Engineer: The target is an adenylate/guanylate cyclase domain-containing protein: MSAGTEQRKLAAIMFTDMVGYSALAQRNEALAIELLEEHRRLLRSIFPHHNGHEIETAGDAFLVELASALEATRCAVEIQRGLSARNQAQPPERPIQLRIGIHVGDVVHKDGKVMGDAVNIAARIEPLAEPGGICISNAVFEQVRNKVELPLVRLGEPELKNIDAPVVAIAARSRSQSNAGRWLLRPACLCWWWLTFSCF

The starting nanobody, numbered sequentially along its chain: QVQLVESGGGLVRPGGSLRLSCAASGSISSLGNIGWYRQAPGKQRELVARIFFNGYLQYADSVKGRFTISRDNAKNAVYLQMNSLKPEDTAVYYCNAKERGDGLGNYWGQGTQVTVSS

Backbone model:
Amino acid sequence: MSAGTEQRKLAAIMFTDMVGYSALAQRNEALAIELLEEHRRLLRSIFPHHNGHEIETAGDAFLVELASALEATRCAVEIQRGLSARNQAQPPERPIQLRIGIHVGDVVHKDGKVMGDAVNIAARIEPLAEPGGICISNAVFEQVRNKVELPLVRLGEPELKNIDAPVVAIAARSRSQSNAGRWLLRPACLCWWWLTFSCF
Amino acid sequence: QVQLVESGGGLVRPGGSLRLSCAASGSISSLGNIGWYRQAPGKQRELVARIFFNGYLQYADSVKGRFTISRDNAKNAVYLQMNSLKPEDTAVYYCNAKERGDGLGNYWGQGTQVTVSS
């Protein structure tokens, strides 16, 4: 077999970035490192629930491959929910917030690297998410819109340099979709889904 | 340990161009990304553009279409080509590199001033 066997497949790519890490590190390096390590532990405890494969981790960023748009979206929601719950249990001056971007498309596996336009698109979509939010491409939206109960807002077609195909970024707000953790207790299973996403 | 040395800053008129350079040295094989941040007076330091270990690029929304980050592996250097500069691009620009994997390294250059004014 030739060295560096190349394999091509469809995959979901999730990019995460910790909001404000560089600014915090400038003001209080010890706290920045503590929060960085805490967020890494949380995310790595969640990736296996969705069969996520950590491609690269560098500083405040993760690049994760998942088998489908649905798994990636569910992984992102679980992460944001876990961070929301963590932040509510912490003093308000110690928040951990992420922006998450997701795209699905063809990737190439070669020499332990994951390459392809899909990775580049996910990286370009991530900054469009608000803190604590999730931004997905239209390709992801088309695969999940009938399978997840998330309020999705279309952001239009942002200009993405060095990418030929038009990409529609769609924000999903797992934390803020809830009008939020209000008091209303309801017995139905759809209410359970709503309360679960809404409260975290 | 990693050292980062920036150059190429200066004063330029609106619509002009500058090219920033960052030379990296030391244990550079440990790095997972390298790129540029900027800090304007009274604002927090913000990402401008960065390159990850696998070669993927990330840009701030405010600079898309105007700035291009590139890398020369033979020289261990990273460049930021800044075109169509605007007064709001005025800031100190810092080269930054972060360690890959479980590493905690977070390295900064000294900064180079970019001023866009008439």

Analyst: All structures and outcomes here come from computer prediction, and none is measured.

Engineer: The first round combines F52Y and Y56M in CDR2 with G103E in CDR3. What happens?

Analyst: Predicted binding is much weaker. In the starting design, our baseline, F52 rests against the target's F15 and A61, Y56 against V119 and N120, and the G103 backbone hydrogen-bonds to R40. The variant has no reliable pose, and no single swap can be blamed.

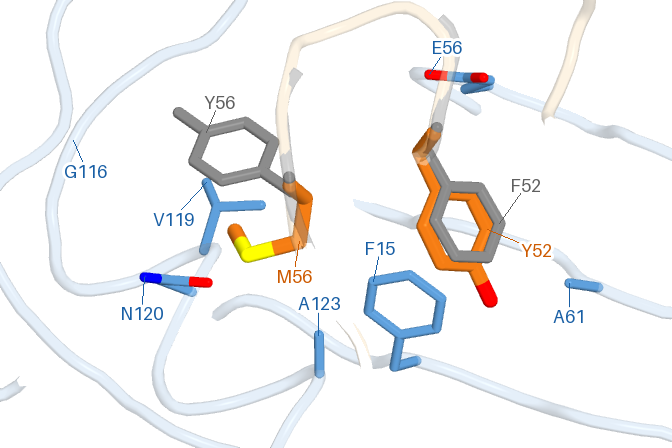
Y56M and F52Y overlaid on the earlier pose near target F15, V119 and N120, with old side chains gray, new ones orange and target residues blue. Throughout, dashed lines are the polar contacts of just the one model drawn; the discussion ignores those that don't recur across predictions.

Engineer: What about L57I in CDR2?

Analyst: Predicted affinity is essentially unchanged. Either side chain only grazes the target's N120, A123 and R124, so their shape probably matters little. The binder's Y56 loses its packing on N120. We keep the baseline.

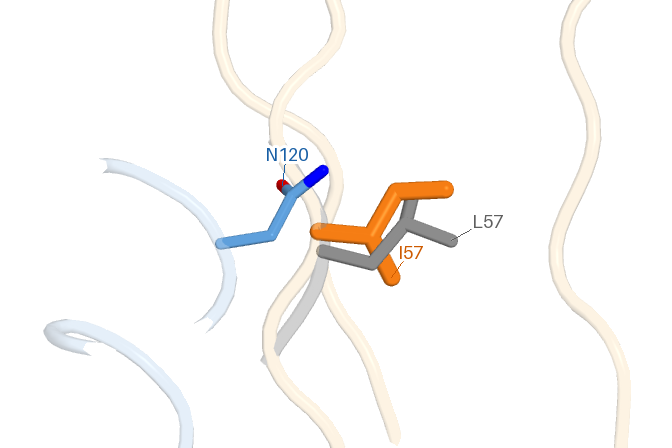
L57I beside target N120.

Engineer: And G32I in CDR1?

Analyst: That is expected to reduce affinity sharply. The glycine just brushes the target's E56 and A58, and isoleucine leaves the pose uncertain. A branched side chain may not fit there, or the loop may need glycine's flexibility.

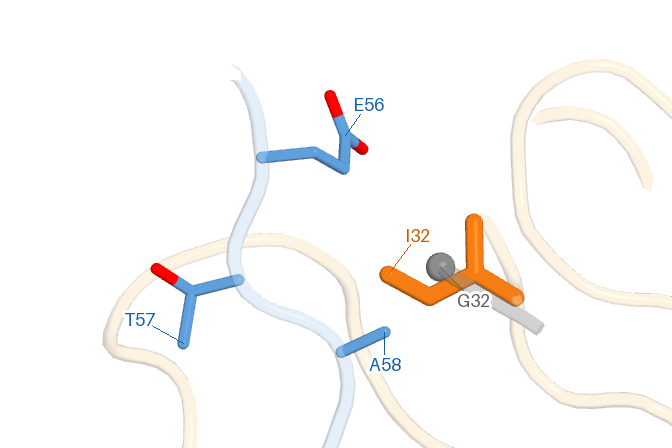
G32I near target E56, T57 and A58.

Engineer: How does G103N do in CDR3?

Analyst: It gives a predicted loss. Glycine hydrogen-bonds to the target's R40 through its backbone, while the asparagine variant cannot be placed with confidence. Glycine permits backbone angles that other residues resist, which this loop may need.

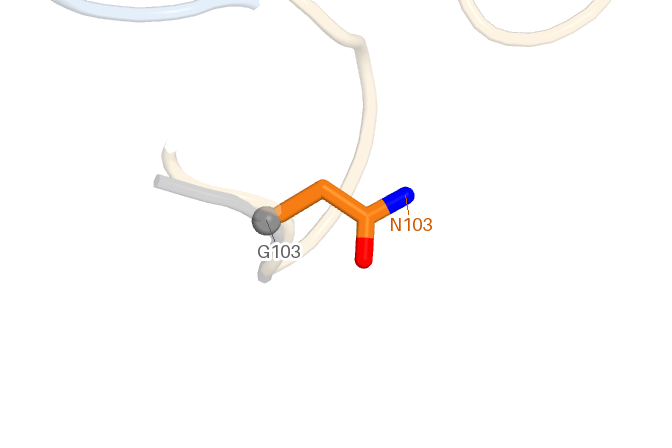
G103N, with no target residue close enough to be drawn.

Engineer: Next come Y56L in CDR2, and R100W and D102Q in CDR3.

Analyst: Predicted affinity falls steeply. In the baseline, Y56 lies against the target's V119 and N120, and R100 skims T57 and A58. The binder's D102 makes a backbone hydrogen bond to R40 and a salt bridge with R44. Glutamine lacks the charge for that bridge, but with combined swaps and no dependable pose, the cause stays open.

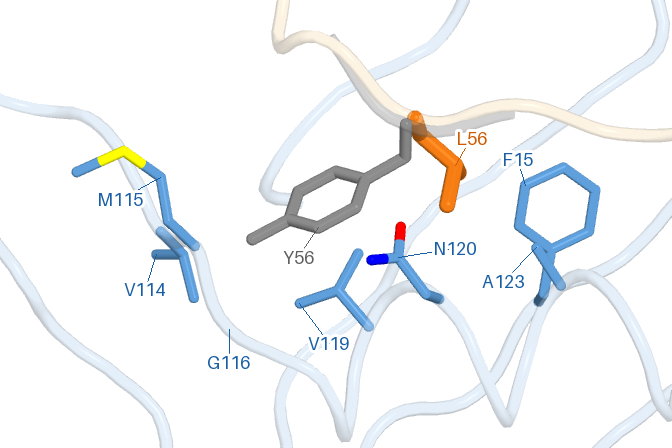
Y56L near target F15, V119, N120 and A123.

Engineer: What does L104P do in CDR3?

Analyst: It brings a large predicted loss. Leucine packs against I33 and E37 on a target helix, and the proline variant has no trustworthy pose. Proline has less reach and constrains the backbone, and either could unsettle the loop.

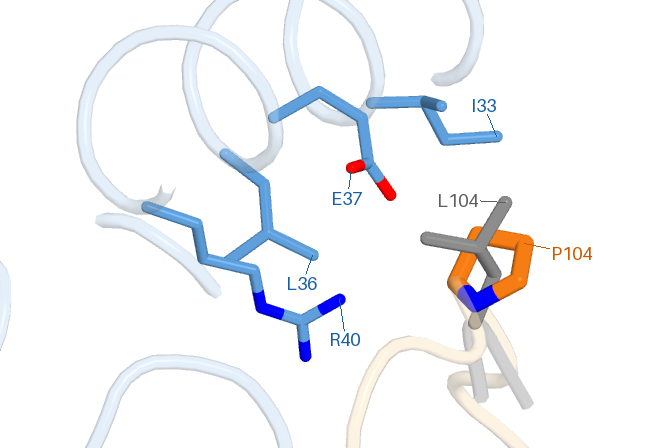
L104P near target I33, L36, E37 and R40.

Engineer: And Q58M in CDR2?

Analyst: Binding is predicted to be far weaker. Glutamine hydrogen-bonds to the target's E126 and the backbone of A123, and rests on P127. Methionine is similar in size but cannot donate those bonds, which may explain why no clear pose emerges.

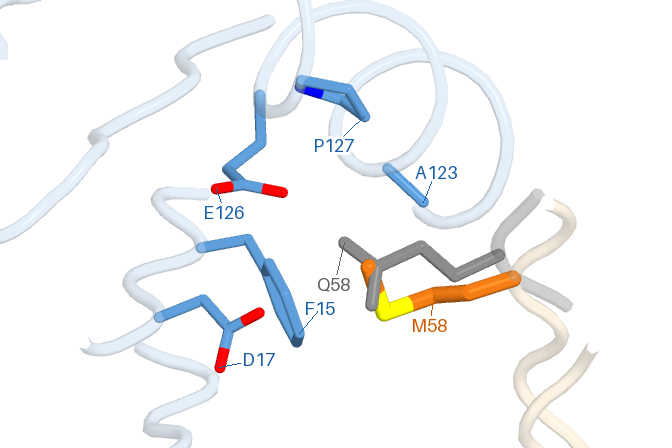
Q58M near target D17, A123, E126 and P127.

Engineer: Back in CDR3, what about G103P?

Analyst: The predicted loss is large, beyond that with asparagine. The pose is uncertain, so the backbone bond to the target's R40 cannot be followed. Proline is especially rigid, which again suggests that the loop depends on glycine's freedom.

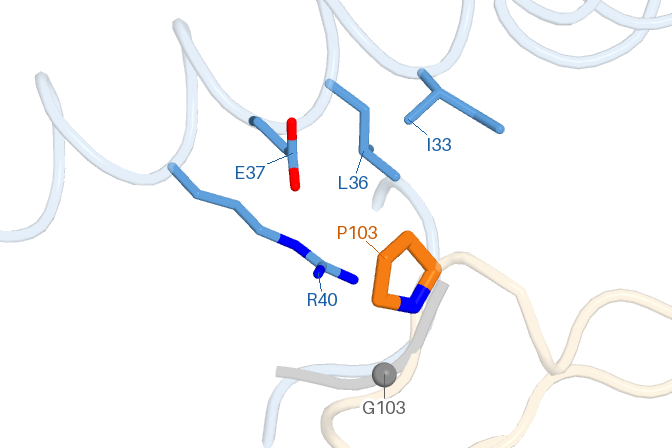
G103P overlaid on the earlier pose near target I33, L36, E37 and R40.

Engineer: This round puts N54F, L57I and Q58R together in CDR2.

Analyst: The set is expected to enhance affinity, and it becomes the baseline. At binder position 54, a hydrogen bond to the target's E56 gives way to a ring packed against nonpolar F15, L63, V119 and A123. R58 keeps glutamine's backbone bond to A123 and contact with P127, and forms salt bridges with acidic D17 and E126. I57 makes no lasting contact.

Nearby, the binder's F53 gains packing on the target's A58 and L63, and Y56 trades V119 for R124. The binder's F52 and Q44 lose A61 and A23, respectively. Since L57I alone was neutral, the ring and the charge are plausible contributors, but neither is isolated.

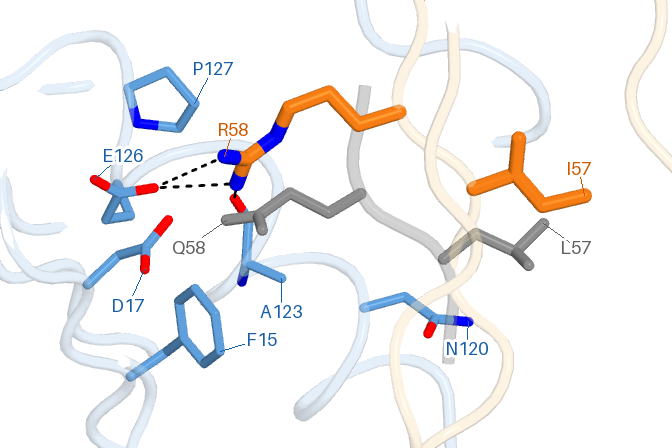
Q58R and L57I near target D17, N120, A123, E126 and P127.

Engineer: From there, how does Y56R fare?

Analyst: Predicted binding weakens greatly. The tyrosine now lies against the target's A123 and R124, and the arginine variant has no reliable pose. It may suffer both from losing the ring and from bringing positive charge near R124.

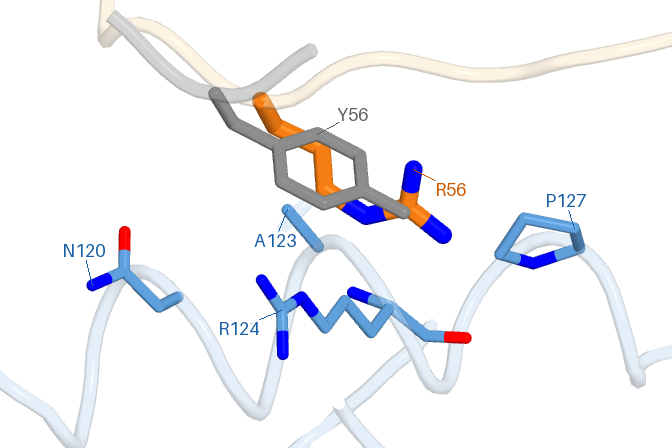
Y56R near target N120, A123, R124 and P127.

Engineer: What about R58N?

Analyst: That swap is expected to reduce affinity. Asparagine holds no stable contact, giving up the salt bridges with the target's D17 and E126, the bond to A123 and the packing on P127. The binder's F53 also loses L63. Asparagine is polar but probably too short, since both glutamine and arginine reach this site.

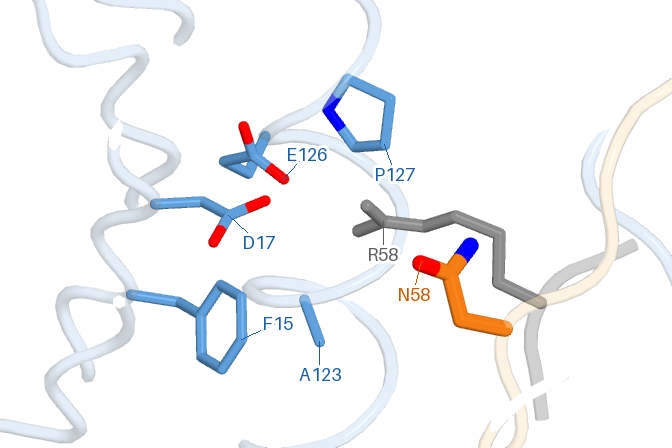
R58N near target D17, A123, E126 and P127.

Engineer: Now F52G, F53Y and Y56F, all in CDR2.

Analyst: Together they give a heavy predicted loss. In the baseline, F52 contacts the target's F15, F53 covers E56, T57, A58 and L63, and Y56 meets A123 and R124. The swaps remove a ring, add a hydroxyl and remove another, but the pose is unresolved and their effects cannot be separated.

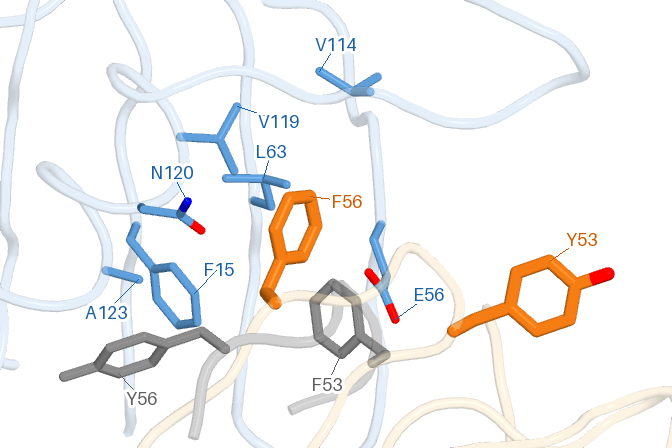
Y56F and F53Y near target F15, E56, L63, N120 and A123.

Engineer: And Y56Q alone?

Analyst: Predicted binding is weaker, though less so than with arginine. Glutamine still touches the target's A123 but loses R124. The binder's R58 loses its bond to the A123 backbone and sits close to the like-charged target R99, while framework Q44 gains a hydrogen bond to target R27. Tyrosine's broad ring may both cover this helix and steady nearby residues.

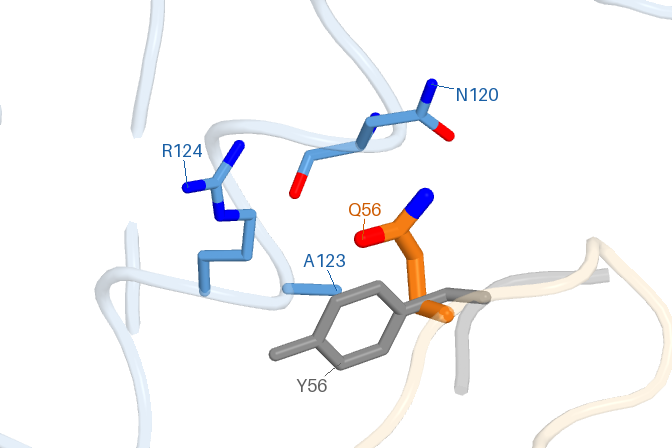
Y56Q near target N120, A123 and R124.

Engineer: What does F54W do in CDR2?

Analyst: It leaves predicted affinity about level, so the baseline keeps phenylalanine. Tryptophan packs on the same target residues, F15, L63, V119 and A123, and adds a hydrogen bond to N120. The patch seems to accept a larger ring, but the extra bond brings no evident benefit.

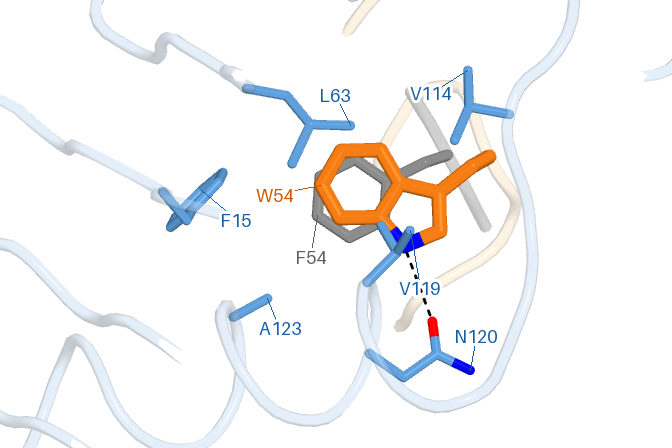
F54W near target F15, L63, V119, N120 and A123.

Engineer: How about K98Q in CDR3?

Analyst: It yields a predicted gain and joins the baseline. Lysine packs on the target's Y21 and G59 and hydrogen-bonds to S22, whereas glutamine retains only G59. The binder's R100 gains packing on target E56, while its R50 loses a salt bridge with D17. These contacts do not readily explain the result. A neutral side chain may be cheaper to bury here.

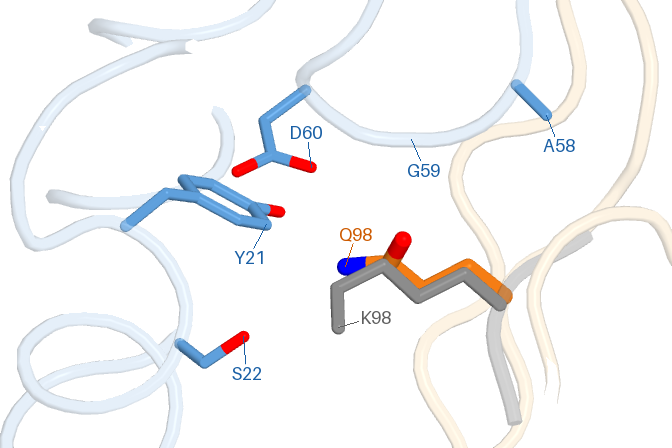
K98Q near target Y21, S22 and G59.

Engineer: Next are F54Y in CDR2, with E99R and L104Y in CDR3.

Analyst: Predicted binding is far weaker. In the baseline, F54 sits on the target's nonpolar patch, E99 bonds backbone to backbone with G59, and L104 meets I33 and E37. The added hydroxyl, reversed charge or extra bulk could each interfere, and without a dependable pose we cannot tell which does.

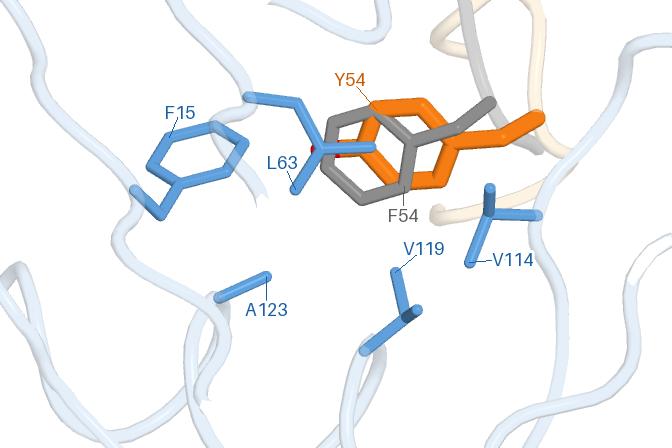
F54Y near target F15, L63, V119 and A123.

Engineer: And Y56L and R58E in CDR2, with R100Y in CDR3?

Analyst: The combination is expected to reduce affinity greatly, and its pose is uncertain. It replaces Y56 against the target's A123 and R124, R58 between D17 and E126, and R100, which forms a salt bridge with target E56. Glutamate facing those acids could be repelled, though its effect is not isolated.

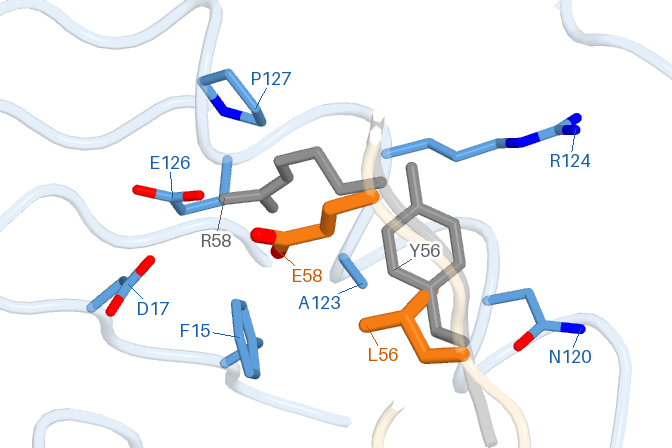
R58E and Y56L overlaid on the earlier pose near target D17, A123, R124 and E126.

Engineer: Which design comes out best overall?

Analyst: The one carrying N54F, L57I, Q58R and K98Q. Its predicted binding is much stronger than the starting design's, with moderate confidence in the interface.

Its sequence is: QVQLVESGGGLVRPGGSLRLSCAASGSISSLGNIGWYRQAPGKQRELVARIFFFGYIRYADSVKGRFTISRDNAKNAVYLQMNSLKPEDTAVYYCNAQERGDGLGNYWGQGTQVTVSS

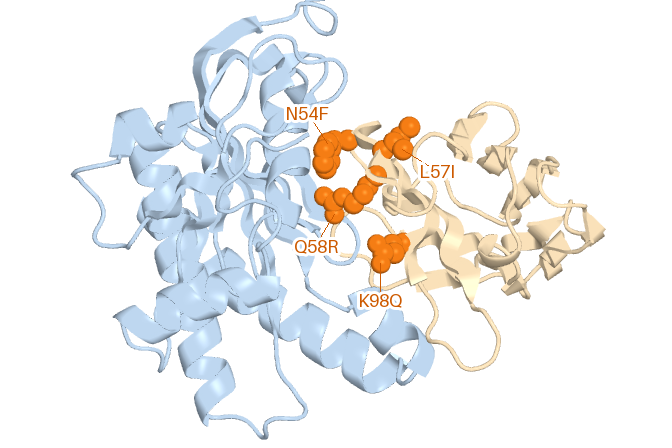
The final complex, with the target pale blue, the binder pale orange and side chains that differ from the start as orange spheres.

Engineer: So what does this target want from a binder?

Analyst: In CDR2, the predictions favor aromatic packing beside charge pairing. Position 54 suits phenylalanine or tryptophan against the target's F15, L63, V119 and A123. The binder's F52 and F53 extend that surface, and tyrosine is preferred at 56, against A123 and R124. Position 58 suits a long hydrogen-bond donor, with arginine able to reach the target's D17 and E126. Position 57 accepts leucine or isoleucine.

In CDR3, they favor glutamine over lysine at 98, glycine at 103 and leucine at 104. The backbone at 99 and 101 to 103 bonds to the target's G59, T57 and R40. The binder's R100 and D102 pair with target E56 and R44, though neither was changed alone. Further support comes from the binder's N33 at target A58, R50 at D60, and framework Y37, R45 and W108 along S22 and Q26.

The predictions argue against isoleucine at 32, arginine or glutamine at 56, a short or nonpolar side chain at 58, replacing glycine at 103, and proline at 104.